# Designing a minibinder against Nematocida Pcc1

The target is the transcription factor Pcc1 from Nematocida, or possibly one domain of it. The site comprises its N-terminal strand and a neighbouring helical surface.

Target sequence: MKSKLELRITTERSDILQKCLSDAVGGIEIEKTDNEVVIRLEESGRLMKNAHVLVTYANYILKTINELEEFNKELEQ

Starting binder, 69 residues: NPKTRTRTERMKAPLDGGSEIEIEITLVIEGEDPDPEADEELAKRQFYEAFKEMGNEDMLEELEEYFDQ

Modelled complex:
Amino acid sequence: MKSKLELRITTERSDILQKCLSDAVGGIEIEKTDNEVVIRLEESGRLMKNAHVLVTYANYILKTINELEEFNKELEQ
Amino acid sequence: NPKTRTRTERMKAPLDGGSEIEIEITLVIEGEDPDPEADEELAKRQFYEAFKEMGNEDMLEELEEYFDQ
């Protein structure tokens, strides 16, 4: 039995997220669309460890980006 | 190849500021003679550890229901 994992992150900031994740975790293919970043992993032994690292980094990056974007919205008023 | 089967589990969690993450895990079963009990036990443990690390209690409950079958 083999495992595949897909992380799909819905965000308007897909360009920034993909760039930051690629810089933080080298050697992983990260796809993006206008509103999603998608990471696909295949493996049975290290799949969840790699997924955990990616989720942790993505969560931190998105928190930071979201704070900057909320600040920008306040300035536009 | 007609002997390939898949099982997919999806979990969603909110992130701060309105973003959302979805984790989708697909088990690929090939051939007529797999060892499904051993592989399922490993997969259950891997799902549980990953979702526990995200700290989402709703995901833990869903995972436990999934593997109680």
């Amino acid at each position: 039995m083999k495992s595949k994992l897909e992380l799909r992150i819905t965000t308007e900031r897909s360009d920034i997220l993909q760039k930051c994740l690629s810089d933080a975790v080298g050697g992983i293919e990260i796809e993006k669309t206008d509103n999603e970043v998608v990471i696909r992993l295949e493996e049975s032994g290290r799949l969840m460890k790699n997924a955990h690292v990616l989720v942790t980094y993505a969560n931190y990056i998105l928190k930071t980006i979201n704070e900057l974007e909320e600040f920008n919205k306040e300035l536009e008023q | 190849n007609p002997k390939t089967r898949t099982r997919t589990e999806r979990m969603k969690a909110p992130l701060d500021g309105g973003s959302e993450i979805e984790i989708e895990i697909t088990l690929v079963i090939e051939g007529e003679d797999p060892d499904p009990e051993a592989d399922e036990e490993l997969a259950k443990r891997q799902f549980y550890e990953a979702f526990k690390e995200m700290g989402n209690e709703d995901m833990l409950e869903e995972l436990e229901e999934y593997f109680d079958q």

All structures and binding outcomes here are computational estimates, and none has been measured.

## I23V+I25L+E53R

Binder Ile23 and Ile25 sit on the second strand, and Glu53 on the first helix. The starting design cannot be placed reliably, so their contacts are unknown. Introducing these changes is predicted to raise binding, and the variant becomes the running best.

Val23 now rests on target Leu5 and Leu7, Leu25 meets Leu5, and Arg53 makes a backbone hydrogen bond with target His52. A better hydrophobic fit is plausible, but the three contributions cannot be separated.

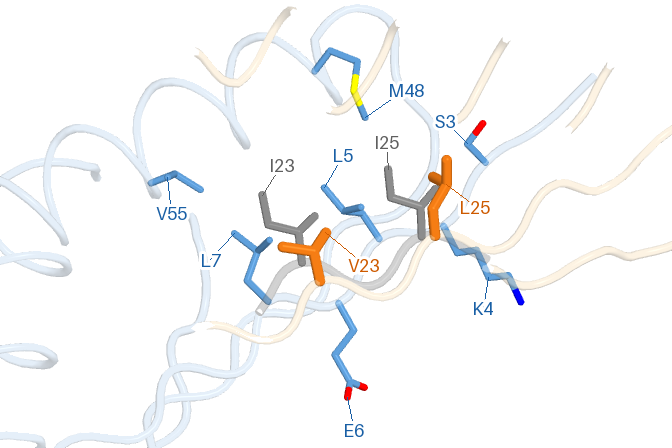
I25L and I23V near target Leu5 and Leu7, with old side chains gray, new ones orange and target residues blue. In every panel, a dashed line is a polar contact in that particular model; the text counts only contacts that most of the models share.

## L15M+V23K

Leu15, on the binder's first strand, touches target Ile9, Asn59 and Leu62, while Val23 covers Leu5 and Leu7. This variant is predicted to bind far less avidly than the running best. No dependable complex emerges, perhaps because lysine brings a charge against two leucines.

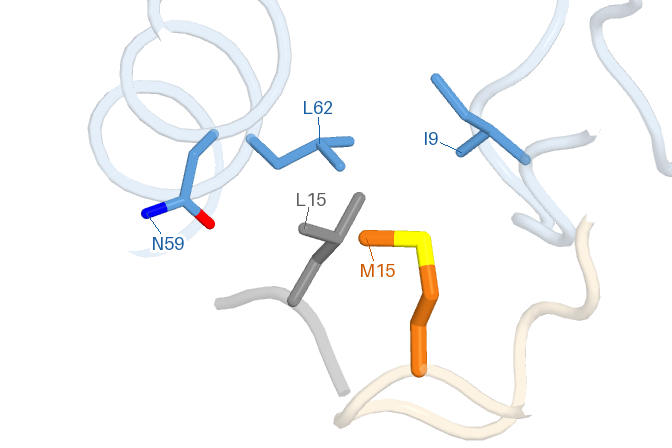
L15M overlaid on the earlier pose, near target Ile9, Asn59 and Leu62.

## L15K+L27F+L42K

Binder Leu15 lies against target Ile9 and Leu62, whereas Leu27 only grazes Lys2 and Ser3, and Leu42 brushes Met1. The combination makes predicted binding much weaker. The binder loses its defined position, and lysine on a hydrophobic patch is again a suspect.

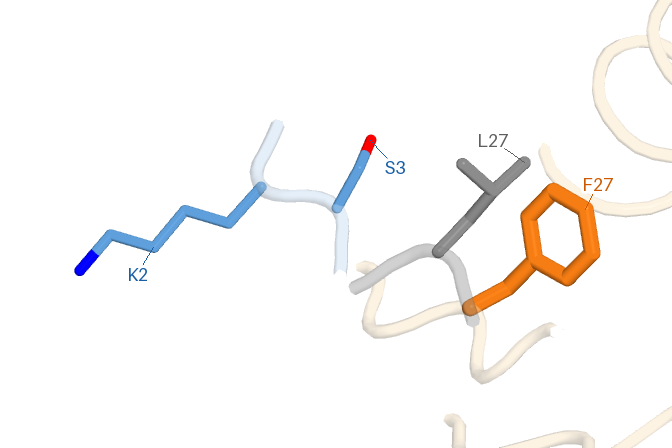
L27F overlaid on the earlier pose, beside target Lys2 and Ser3.

## D16I+E20Q+L27I

Binder Asp16 hydrogen-bonds to target Asn59 and touches Lys63, Glu20 pairs backbones with Thr10, and Leu27 skims Lys2 and Ser3. According to the prediction, these changes make the binder worse at holding the target. Its placement becomes uncertain, leaving no contacts to explain why.

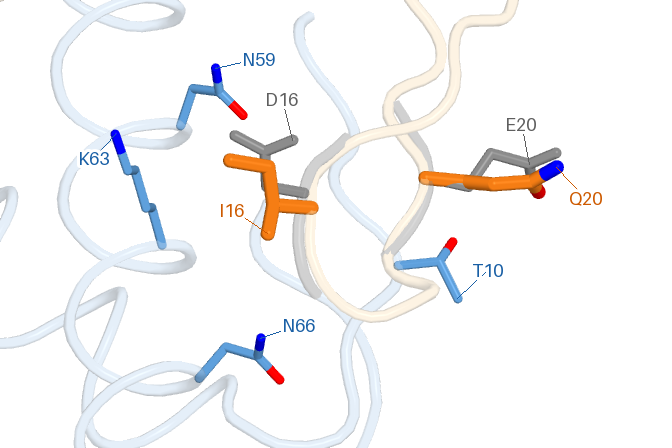
D16I and E20Q with target Thr10, Asn59 and Lys63.

## I21L+L25V

Binder Ile21 rests on target Leu7 and Ile9, and Leu25 on Leu5. Introducing this pair is expected to lower binding sharply. No clear binding mode remains, possibly because the shorter valine reaches Leu5 poorly.

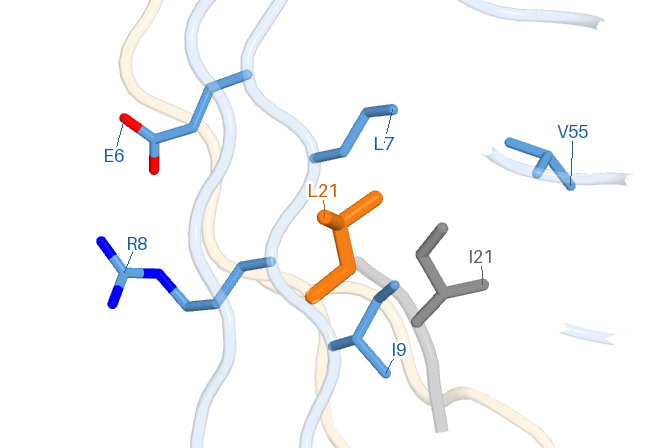
I21L overlaid on the earlier pose, near target Leu7 and Ile9.

## L15D+D16E

Binder Leu15 contacts target Ile9 and Leu62, next to Asp16's bonds with Asn59. The variant is expected to bind much less avidly than the running best. It finds no convincing position, and burying a carboxylate in place of leucine is the probable cost.

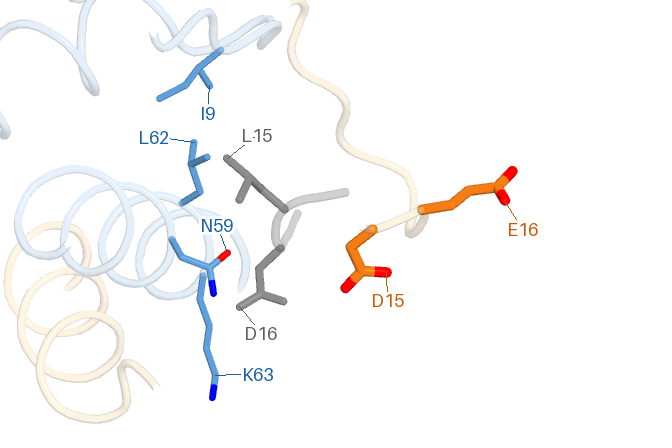
L15D and D16E overlaid on the earlier pose, with target Ile9, Asn59, Leu62 and Lys63.

## D16V+V28I

Binder Asp16 engages target Asn59 and Lys63, while Val28 touches Lys2 and pairs with its backbone. These changes make modelled binding stronger, and both are carried forward.

Val16 gives up the Asn59 bonds but stays against Lys63, and Ile28 keeps the Lys2 contacts. No new contact explains the gain, though valine generally suits a strand better than aspartate.

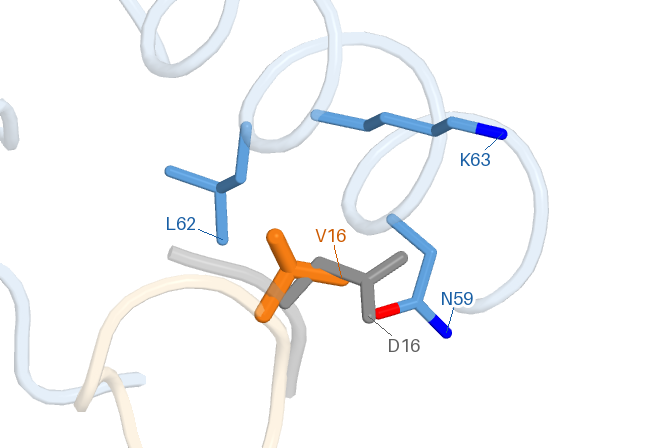
D16V beside target Asn59, Leu62 and Lys63.

## S19W+E20Q

Binder Ser19 hydrogen-bonds to target Thr11, and Glu20 pairs with Thr10. According to the prediction, this pair makes the binder far worse at holding the target. The complex is no longer well defined. Tryptophan may be too bulky here, although E20Q has now accompanied two losses.

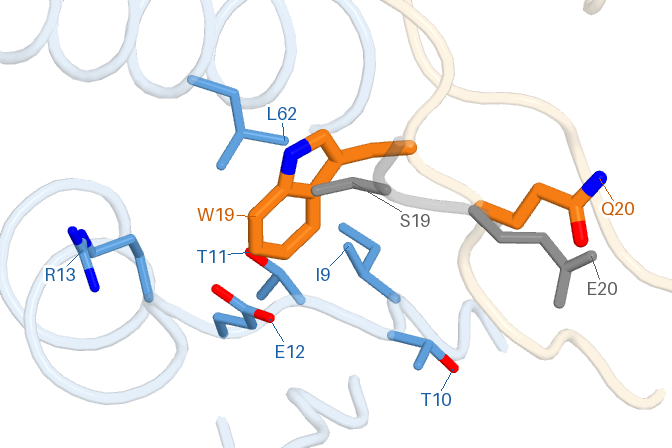
S19W and E20Q overlaid on the earlier pose, near target Thr10 and Thr11.

## L15Y+E20L

Binder Leu15 sits against target Ile9 and Leu62, with Glu20 opposite Thr10. Introducing both changes is predicted to lower binding greatly. No reliable placement survives. Tyrosine may overfill the leucine's space, and losing the glutamate may also matter.

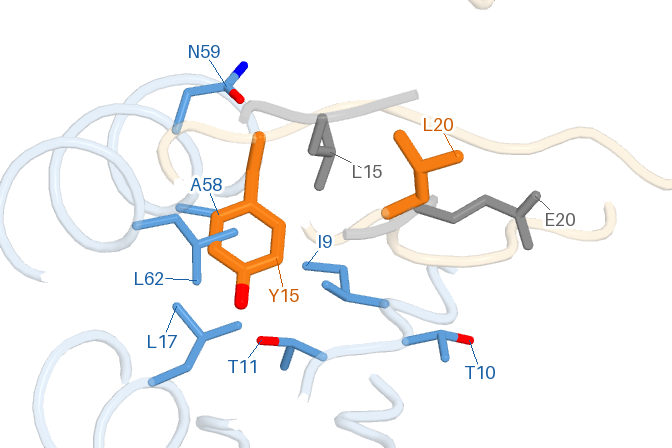
L15Y and E20L overlaid on the earlier pose, with target Ile9, Thr10 and Leu62.

## E24D+L25I+L42F

Binder Glu24 pairs backbones with target Glu6 despite their like charges, Leu25 touches Leu5, and Leu42 touches Met1. This variant is predicted to bind less avidly than the running best.

The binder shifts. Asp24 pairs with target Arg8, Ile25 adds Leu7 and Phe42 adds Ser3, while the bonds to Thr10 and Thr11 disappear. The strand seems to have slipped register, at a cost the added contacts do not repay.

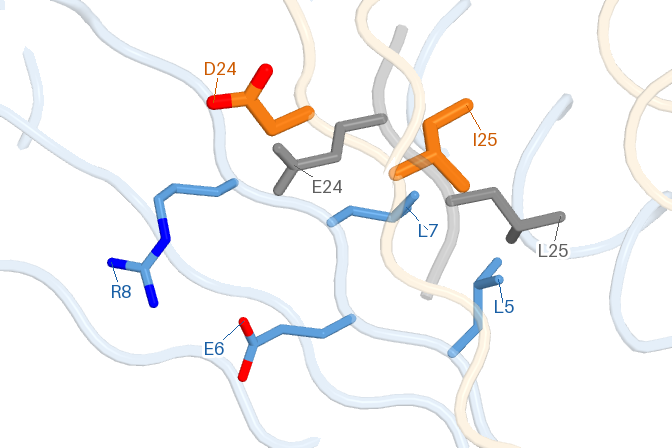
L25I and E24D along target Leu5 to Arg8, with the old binder overlaid on the new pose.

## S19N+I21L+L63I

Binder Ser19 bonds to target Thr11 and Ile21 covers Leu7 and Ile9. Leu63, on the binder's second helix, has no lasting target contact. The changes make predicted binding about the same, and none is kept.

Asn19 retains the Thr11 bond and reaches target Leu62, Leu21 trades Ile9 for Val55, and Ile63 stays uninvolved. Small gains and losses may cancel.

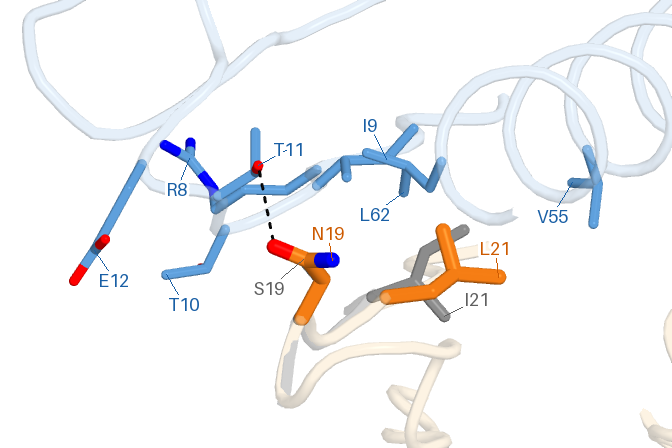
S19N and I21L among target Ile9, Thr11, Val55 and Leu62.

## S19N+E24I+A50M

Binder Ser19 meets target Thr11, Glu24 lies near Glu6, and Ala50 touches Met48 from the first helix. According to the prediction, this set makes the binder better at holding the target, and it becomes the running best.

Asn19 again adds target Leu62. Ile24 keeps the backbone pairing and lies across Glu6 and Arg8, while Met50 extends to Leu5. Relief of charge repulsion and fuller packing could both contribute.

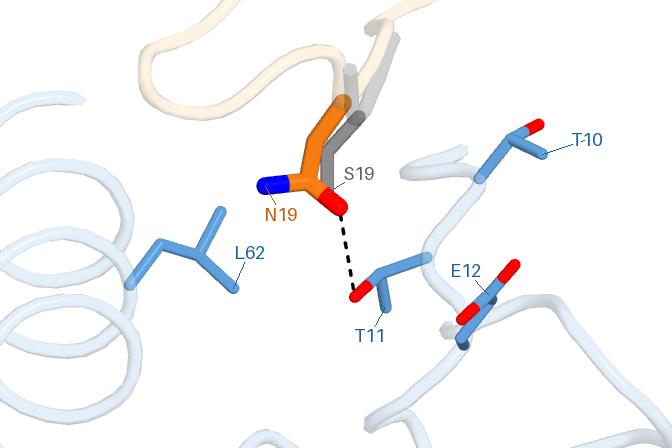
S19N beside target Thr11 and Leu62.

## I24H+L25R+Q46L

Binder Ile24 covers target Glu6 and Arg8, Leu25 meets Leu5, and Gln46 meets Met1. Introducing these changes is expected to lower binding substantially. His24 keeps only the backbone bond, Leu46 loses steady contact, and Arg25 puts a probably unwelcome charge against target Leu5.

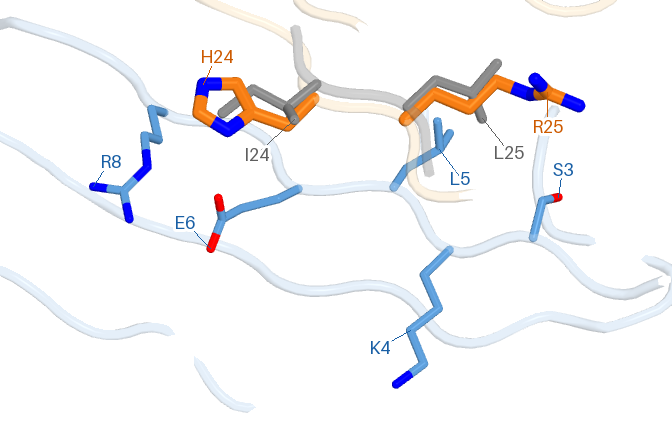
I24H and L25R with target Leu5, Glu6 and Arg8.

## T26V+R53L

Binder Thr26 pairs with target Lys4, and Arg53 has its backbone bond with His52. The variant is expected to bind less avidly than the running best.

Both bonds persist, and Leu53 settles against His52. However, binder Leu27 leaves target Met1 and Ser3, and binder Met59 leaves Val55, so the cost may be indirect.

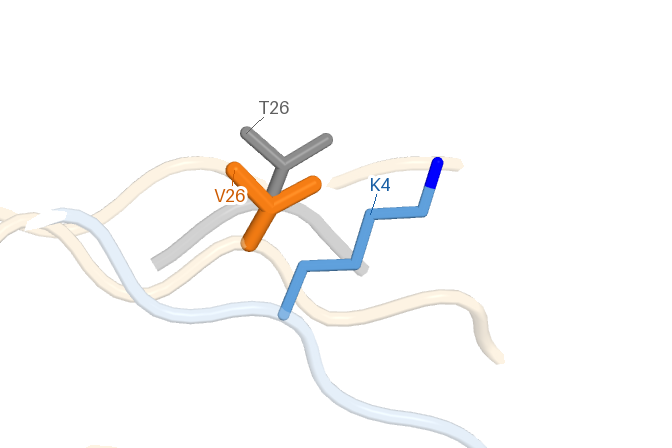
T26V beside target Lys4.

## V16L+E20D+L25Q

Binder Val16 touches target Leu62 and Lys63, Glu20 pairs with Thr10, and Leu25 rests on Leu5. These changes make computed binding far weaker.

Leu16 exchanges target Leu62 for Asn59, and Asp20 and Gln25 keep their partners, but binder Ile21 loses Leu7. A polar amide against Leu5 and aspartate's poor strand preference are plausible causes.

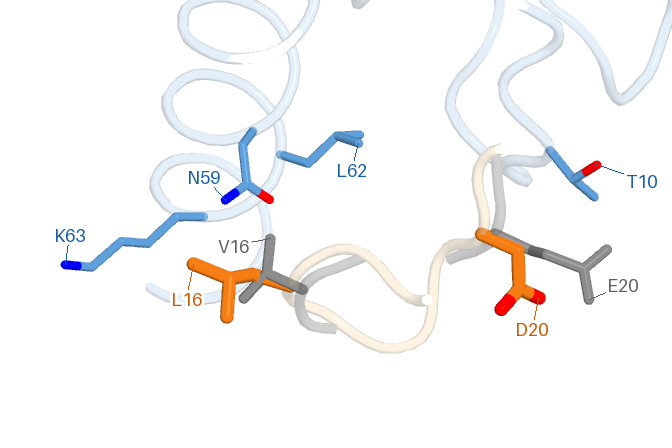
V16L and E20D with target Thr10, Asn59, Leu62 and Lys63.

## N19Q+M50I+M54Y

Binder Asn19 bonds to target Thr11, Met50 touches Leu5 and Met48, and Met54 touches Leu5, Ala51 and Val55 while bonding to His52. According to the prediction, the changes leave the binder worse at holding the target.

Gln19 loses the hydrogen bond, and Tyr54 touches only target His52. Ile50 gains Ala51 and a backbone bond with His52, apparently too little to compensate.

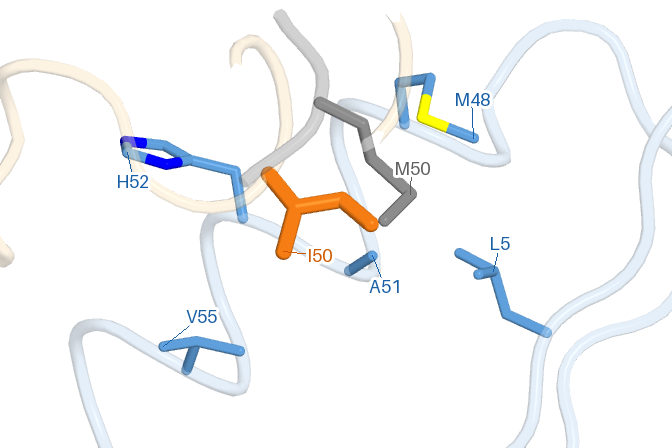
M50I near target Leu5, Met48, Ala51 and His52, with the old binder overlaid on the new pose.

## E20N+E22D

Binder Glu20 and Glu22 pair backbones with target Thr10 and Arg8. Introducing the shorter residues is predicted to lower binding steeply. Both pairings survive, so the contacts explain little. Asparagine and aspartate are poor strand formers and may destabilize this edge.

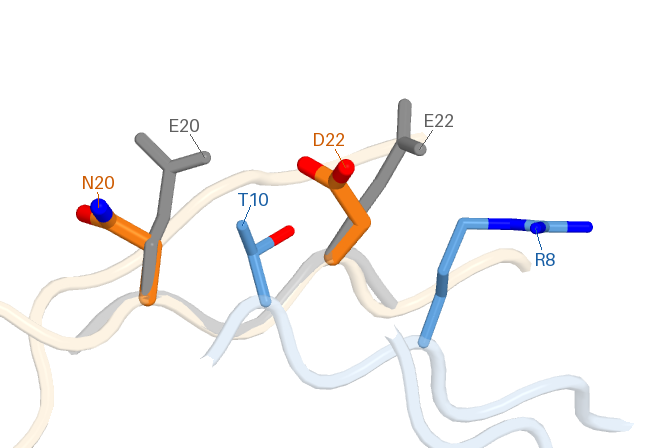
E20N and E22D with target Arg8 and Thr10.

## V16L+L27I+Q46L

Binder Val16 contacts target Leu62 and Lys63, Leu27 contacts Met1 and Ser3, and Gln46 contacts Met1. This variant is predicted to bind less avidly than the running best.

Leu16 again swaps target Leu62 for Asn59, and Leu46 retains Met1. Ile27 only brushes the target and binder Ile28 no longer packs against Lys2, suggesting that this end of the strand loosens.

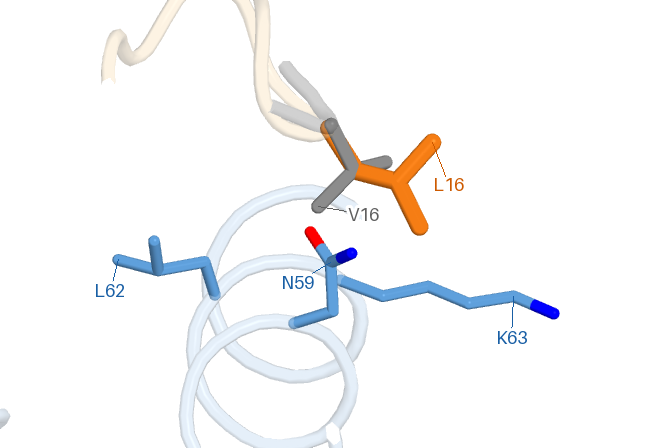
V16L beside target Asn59, Leu62 and Lys63.

## G17L+Q46M+L63I

Binder Gly17, in a loop, and Leu63 have no consistent target partners, while Gln46 touches target Met1. The combination makes predicted binding stronger and is kept.

Leu17 reaches target Asn66, Met46 lies against Ser3 and Met48, and Ile63 remains uninvolved. Extra packing at both ends of the site is a likely reason, though no change is isolated.

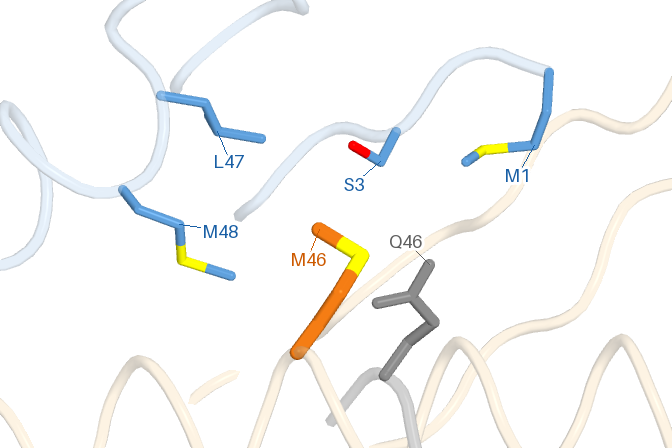
Q46M among target Met1, Ser3, Leu47 and Met48.

## What Pcc1 wants from a binder

That last variant is the overall best and is predicted to bind far better than the start. It carries D16V+G17L+S19N+I23V+E24I+I25L+V28I+Q46M+A50M+E53R+L63I.

Final sequence: NPKTRTRTERMKAPLVLGNEIEVILTLIIEGEDPDPEADEELAKRMFYEMFKRMGNEDMLEEIEEYFDQ

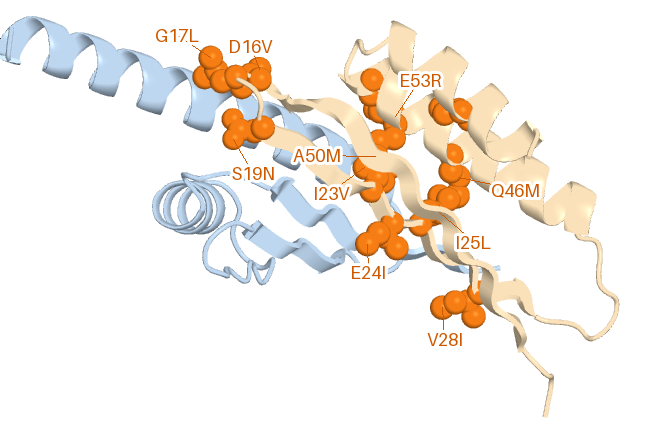
The final complex, with the target pale blue, the binder pale orange and side chains that differ from the start as orange spheres.

The predictions favor a binder that extends the target's sheet, with the backbones of binder positions 20, 22, 24, 26 and 28 paired to target Thr10, Arg8, Glu6, Lys4 and Lys2. Aliphatic side chains support that seam: binder Leu15, Ile21, Val23 and Leu25 cover target Ile9, Leu7 and Leu5, while uncharged Ile24 lies over Glu6 and Arg8.

They also favor covering the helical surface. Binder Val16 and Leu17 span target Asn59 to Asn66, and Asn19 links Leu62 with a hydrogen bond to Thr11. Flexible methionines at binder positions 46, 50 and 54 fit against target Met48 and Val55, with Arg53 on His52.

Because changes came in groups, the cautions are inferences. The predictions disfavor charged or polar side chains at binder positions 15, 23 and 25, large aromatics at 15, 19 and 54, and aspartate along the paired strand. Every variant that replaces binder Leu15, Glu20, Leu25 or Leu27 is predicted to bind worse, even when the substitution is conservative.